Engineer: The target is a nucleotidyltransferase substrate binding protein-like sequence from Cyclobacteriaceae: MKSMPPSCEDCFQEFKIALEDLQIFVKQARLRELSESRKRELIANFEVAHELALKVIKSYLKRCGKGPFTGSRDLTVEAFHADLIDDGKAWLDMVIDRIQYNPIYELDKQLEFFENIVKKYTRLLDRFEETMEKILA

The starting binder is: SSAASRRRLRRVIRRTHKMVVQALLTPGSTLAEVKEQVDEIAENSGLSPEEIAAIKRAFYAKAERFMWDFDDDQ

Modelled complex:
């Protein structure tokens, strides 16, 4: 039996669950200072949500006849050109922050990344969710 | 000392992160080229063999996550 790739709609349902989990951490971070362990959990939840967002984008654009894609950069650029996201630079910054993040060896980047997620990135993921909800409805 | 060793490791990690980001942002860069550059940075770093191996494992995985050599099954 061959493996069937998940549909765009399947990826989107997984994304919405991951985004909801991330939002719980972000709400807590806005109310009170989180422990270092909790900040790392928030970052991990963001990485899951962002990875799923990229899978939704990739699956949708392939359905539209686009691809192949050679990485997160060209996928993000094409998402911006297709109006799936409205801030391509910020979405590229998400990828850059994930590349530069190391939970063990480079802790100064952890704080900067955490702040970006709380202050900016989660809102961008929320807007992406709204866009895809309309498209896939 | 231990502090100097930690500072050297951090510097190598930062240098390797910057290289991977630059490669990601450069059209035409390949995953194979990035892996070769990780090897060069780590092997010329003055780190222990164990640290060099850990750097390679971590950065290969990171590069593979964000750069693909054609994966049409996804």
């Amino acid at each position: 039996m061959k493996s069937m790739p998940p549909s765009c709609e399947d990826c989107f349902q997984e994304f919405k669950i991951a985004l909801e989990d991330l939002q719980i951490f972000v709400k807590q971070a806005r109310l009170r200072e989180l422990s270092e362990s909790r900040k790392r959990e928030l970052i991990a939840n963001f990485e899951v949500a962002h990875e799923l967002a990229l899978k939704v984008i990739k699956s949708y654009l392939k359905r539209c006849g686009k691809g192949p894609f050679t990485g997160s950069r060209d996928l993000t650029v094409e998402a911006f050109h297709a109006d799936l996201i409205d801030d391509g630079k910020a979405w590229l910054d998400m990828v850059i922050d994930r590349i530069q993040y190391n939970p063990i060896y480079e802790l100064d980047k952890q704080l900067e990344f955490f702040e970006n997620i709380v202050k900016k990135y989660t809102r961008l993921l929320d807007r992406f969710e709204e866009t895809m909800e309309k498209i896939l409805a | 000392s231990s502090a100097a060793s930690r500072r050297r490791l951090r510097r190598v990690i930062r240098r390797t992160h910057k290289m991977v980001v630059q490669a990601l942002l450069t059209p035409g860069s390949t995953l194979a080229e990035v892996k070769e550059q990780v090897d060069e940075i780590a092997e010329n770093s003055g780190l222990s063999p164990e640290e060099i191996a850990a750097i390679k494992r971590a950065f290969y995985a990171k590069a593979e996550r964000f750069m693909w050599d054609f994966d049409d099954d996804q």

Analyst: None of these binders has been made or tested, so every structure and binding effect is a prediction.

Engineer: Does L25->K/Q74->E in the binder leave binding intact?

Analyst: No, it impairs predicted binding. L25, on the binder's first helix, rests against target I96, whereas lysine only grazes I96 and R73. Loop position 74 makes no stable contact either way, so the lost hydrophobic packing is the likelier cause.

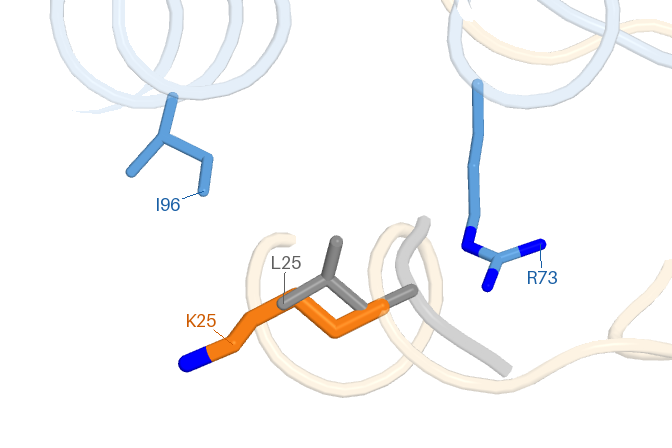
L25->K near target R73 and I96, with the old side chain gray, the new one orange and target residues blue. In every panel, a dashed line is a polar contact in that particular model; some don't hold up in repeat predictions, and the text doesn't count them.

Engineer: What happens to affinity when L24->E/W68->A is introduced?

Analyst: Predicted affinity falls sharply. Glutamate in the first helix hydrogen-bonds to target R73's backbone, but puts a charge against V95 and I99, where leucine sat. In the binder's tail loop, alanine loses tryptophan's packing on target F69, T70 and G71 and its backbone bond to T70. Either loss could matter.

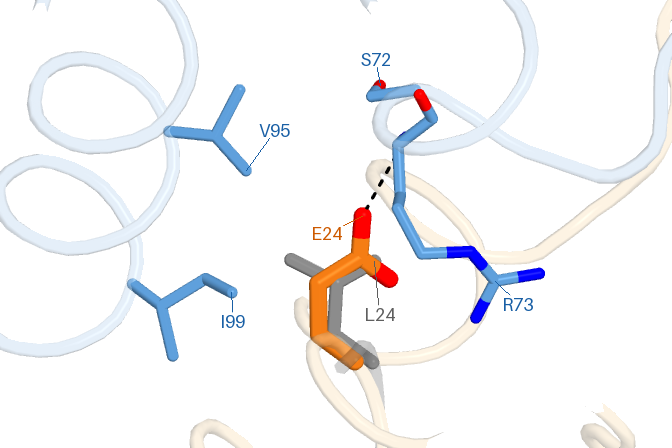
L24->E with target S72, R73, V95 and I99.

Engineer: Is R65->V/F66->N harmful or helpful to the complex?

Analyst: Very harmful in the prediction, with no reliable docking left to examine. Both positions are on the binder's third helix. R65 was near the like-charged target R98, while F66 lay against S72, V95, R98 and I99. Small, polar asparagine may cover that surface poorly.

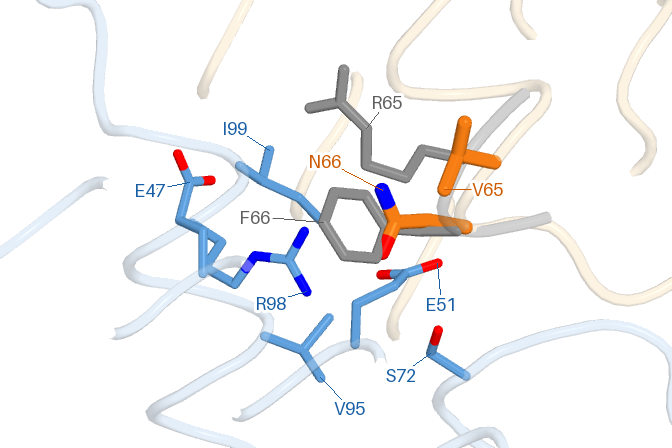
R65->V/F66->N laid onto the earlier design's pose, with target E47, E51, S72, V95, R98 and I99.

Engineer: Does L25->F/D73->S leave the affinity intact?

Analyst: Yes, computed affinity is about the same. Phenylalanine keeps target I96 and reaches R73 and L92, and serine in the tail settles against target K62. However, binder L24 loses V95 and I99, perhaps offsetting those gains. The starting design remains the running best.

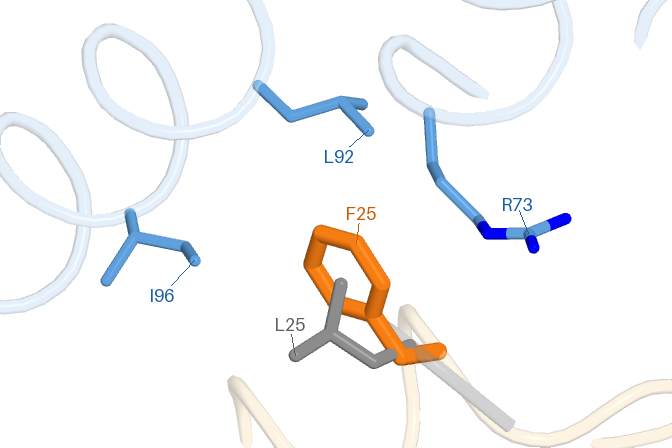
L25->F with target R73, L92 and I96.

Engineer: Is binding impaired by L25->Y/F70->Y?

Analyst: Yes, severely in the model, and no dependable placement emerges. Each tyrosine brings a hydroxyl, one where leucine touched target I96, the other at a tail position with no stable contact. Phenylalanine was tolerated at 25, so size alone seems an unlikely explanation, but the cause is unresolved.

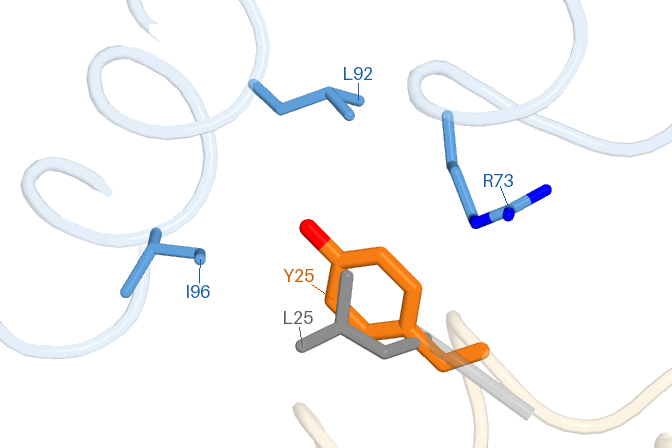
L25->Y with target R73, L92 and I96.

Engineer: Does the binder's K62->N leave binding intact?

Analyst: No, it greatly impairs predicted binding. From the third helix, lysine hydrogen-bonds to the backbone of target I99 and Y101. Asparagine keeps I99 but loses Y101. Lysine's long reach and positive tip probably suit the backbone carbonyls where this target helix ends.

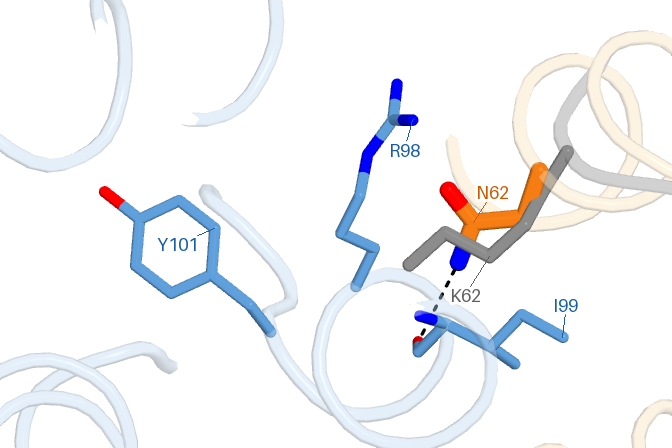
K62->N with target R98, I99 and Y101.

Engineer: What happens to affinity with V20->Y/R65->H?

Analyst: Computed affinity falls steeply. Tyrosine in the first helix touches target I99, as valine did, and histidine swaps the repulsion from target R98 for a hydrogen bond to E51. Yet binder V21, L24 and F66 all lose packing. The bulky tyrosine may crowd its neighbors, though neither replacement is isolated.

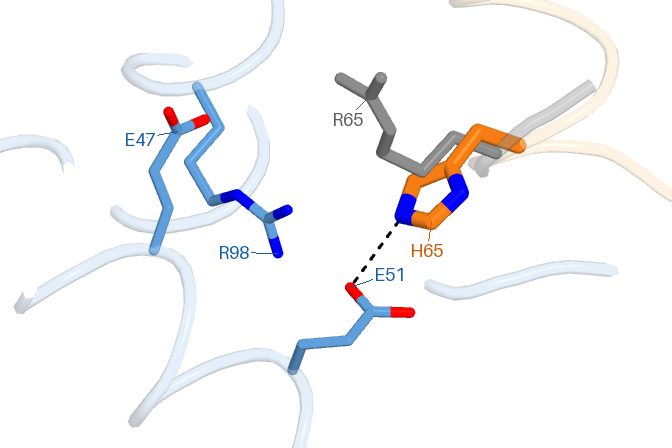
R65->H with target E47, E51 and R98.

Engineer: Is F66->R harmful or helpful?

Analyst: Harmful, by prediction. Arginine forms a salt bridge with target E47 but brings positive charge near R98, and gives up V95 and the backbone bond to S72. The binder shifts, and its V20 and V21 lose target I99 and I96 respectively. The salt bridge apparently cannot make up for the ring.

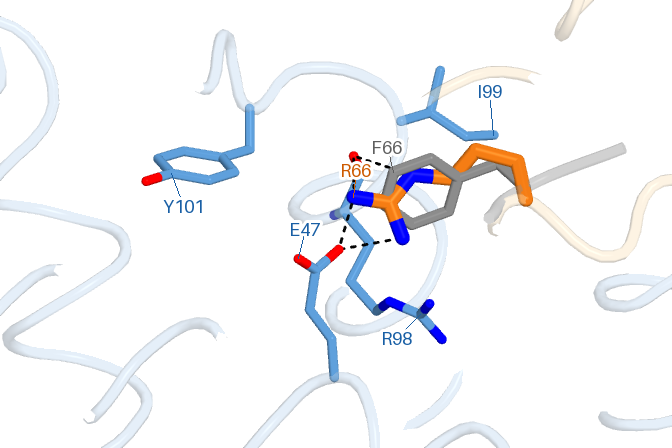
F66->R with target E47, R98, I99 and Y101, the old binder laid onto the new pose.

Engineer: Does V21->A/K62->Y leave the affinity intact?

Analyst: No, modelled affinity drops. In the first helix, valine contacted target I96, I99 and Q100, while alanine merely brushes I99. Tyrosine, like asparagine earlier, keeps the bond to I99's backbone but misses Y101. Both losses plausibly contribute.

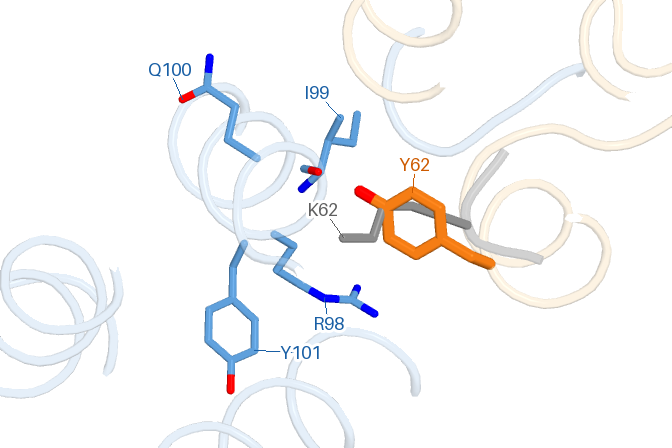
K62->Y with target R98, I99, Q100 and Y101.

Engineer: Is binding impaired by L24->Y/R65->I?

Analyst: No, predicted binding is preserved. Tyrosine keeps leucine's partners, adds target L92, and hydrogen-bonds to S72 and R73's backbone. Isoleucine removes the like charge beside target R98 but hardly touches it. Meanwhile binder F66 loses packing on S72, and binder K62 trades its backbone bond from I99 to R98. With no net gain, the running best stays.

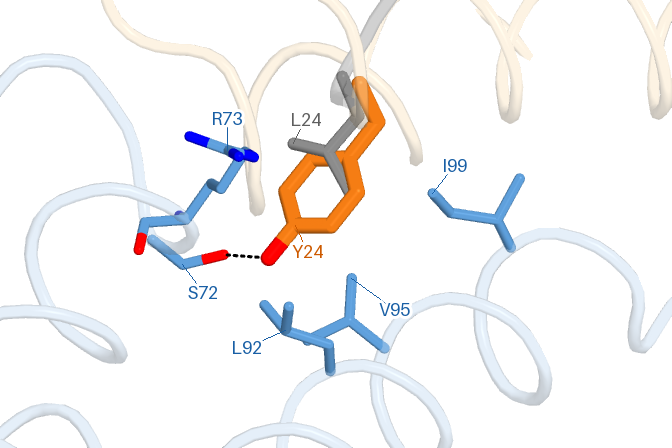
L24->Y with target S72, R73, L92, V95 and I99.

Engineer: Does W68->Q leave binding intact?

Analyst: No, it weakens binding in the model. Glutamine makes no lasting contact, so the packing along target F69, T70 and G71 disappears, together with the backbone bond to T70. Alanine lost these too, suggesting that the broad ring holds the tail against this target loop.

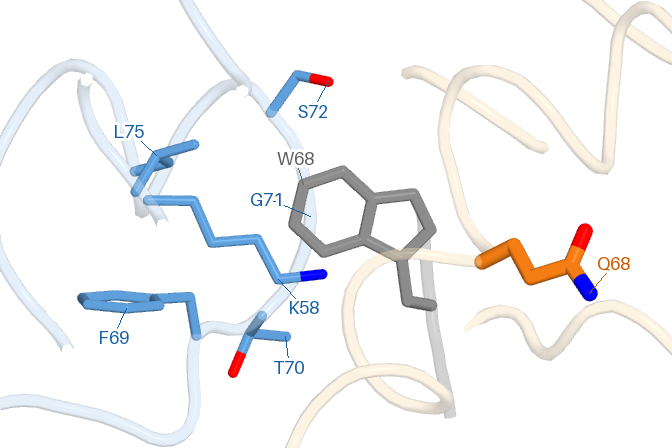
W68->Q with target K58, F69, T70, G71, S72 and L75.

Engineer: What happens to affinity with R14->E/F66->V?

Analyst: Predicted affinity falls a long way. Arginine in the first helix formed a salt bridge with target D108 and touched E106. Glutamate, which those acids would repel, lies against Y105 instead. Valine keeps the backbone bond to target S72 and touches I99, but no longer reaches V95 or R98. The two effects can't be separated.

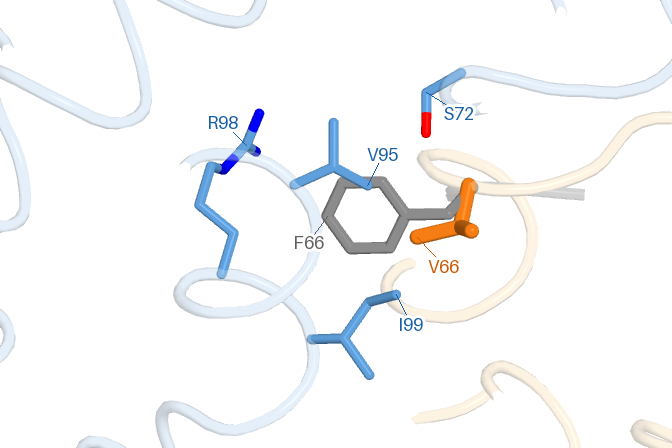
F66->V with target S72, V95, R98 and I99.

Engineer: Is R10->L harmful or helpful?

Analyst: Helpful, according to the prediction, and it becomes the running best. Arginine in the first helix leaned on target Y105, while leucine has no stable partner. Binder H17, L25 and W68 gain target N102, I99 and L75 respectively, though H17 and V20 lose other contacts. The benefit looks indirect, and the contacts don't explain it.

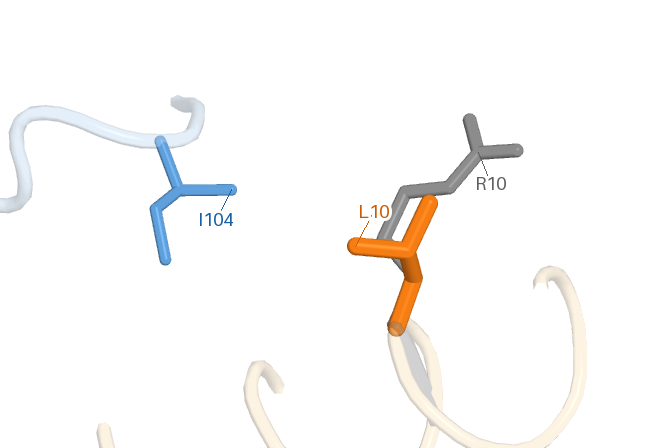
R10->L near target I104, the old binder laid onto the new pose.

Engineer: On that new background, does F66->V/D73->W leave the affinity intact?

Analyst: No, computed affinity drops heavily, and no convincing complex forms. In the running best, binder D73 makes salt bridges with target K58 and K62, which tryptophan cannot. Valine again removes the ring that covered target R98 and I99. Either could be responsible.

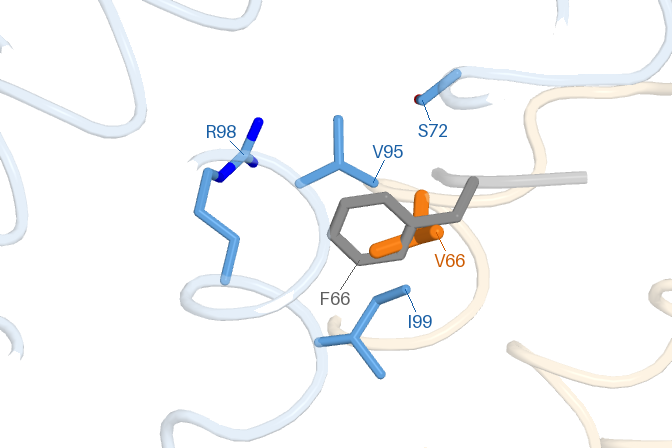
F66->V with target S72, V95, R98 and I99.

Engineer: Is binding impaired by R14->M/F66->H?

Analyst: Not at all; predicted binding is enhanced, and both replacements join the running best. Methionine keeps arginine's current packing on target Y105, though not its backbone hydrogen bond. Histidine retains phenylalanine's contacts with S72, R98 and I99 and adds a side-chain hydrogen bond to S72. A flat ring with a polar edge plausibly suits this spot, but methionine may share the credit.

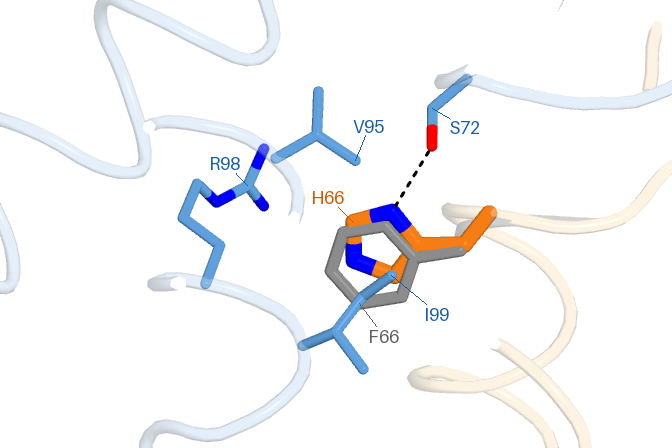
F66->H with target S72, V95, R98 and I99.

Engineer: Does I13->A/M67->L leave binding intact?

Analyst: Yes, and it improves predicted binding, so both are kept. Alanine in the first helix mostly withdraws from target I104, and binder M14 takes up that contact, perhaps because it has more room. In the tail, leucine only skims target T70 and G71, as methionine did. Which replacement helps is uncertain.

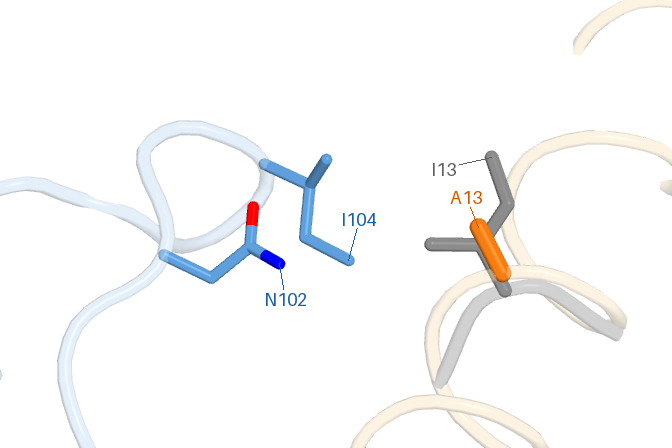
I13->A with target N102 and I104.

Engineer: Which design comes out best overall?

Analyst: The one carrying R10->L/I13->A/R14->M/F66->H/M67->L, which is predicted to bind far better than the start: SSAASRRRLLRVAMRTHKMVVQALLTPGSTLAEVKEQVDEIAENSGLSPEEIAAIKRAFYAKAERHLWDFDDDQ

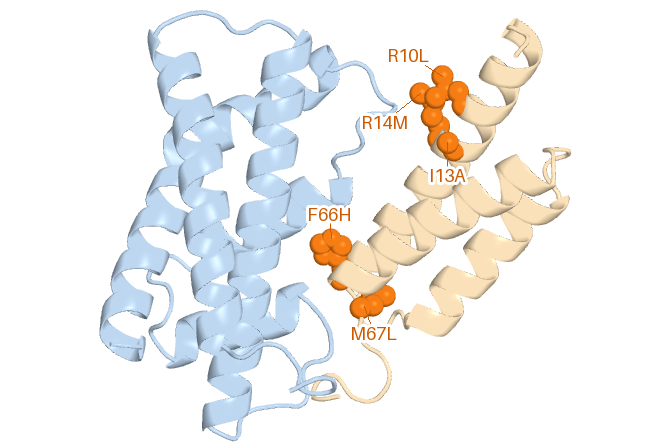
The whole final complex, with the target pale blue, the binder pale orange and side chains that differ from the start as orange spheres.

Engineer: So what does this target want from a binder?

Analyst: The predictions favor surrounding target I99 with hydrophobic side chains at binder 21, 24 and 25, a ring at 66, and lysine at 62 bonding to the backbone of target R98, I99 and Y101. Histidine at 66 also engages target S72, and tryptophan at 68 holds the loop from F69 to G71. Farther along, binder M14 covers target I104 and Y105, while H17 meets Q100, N102 and Y105. Leucine is preferred to arginine at 10, for unclear reasons.

They disfavor swapping out binder K62 or W68, or putting arginine at 66, each costly on its own. Evidence from paired replacements also argues, less firmly, against charge at 24 or 25, small side chains at 21 or 66, tyrosine at 20 or 25, glutamate at 14 and tryptophan at 73. Larger rings, as Y24 or F25, can be tolerated, but their extra contacts bring no predicted gain in these variants.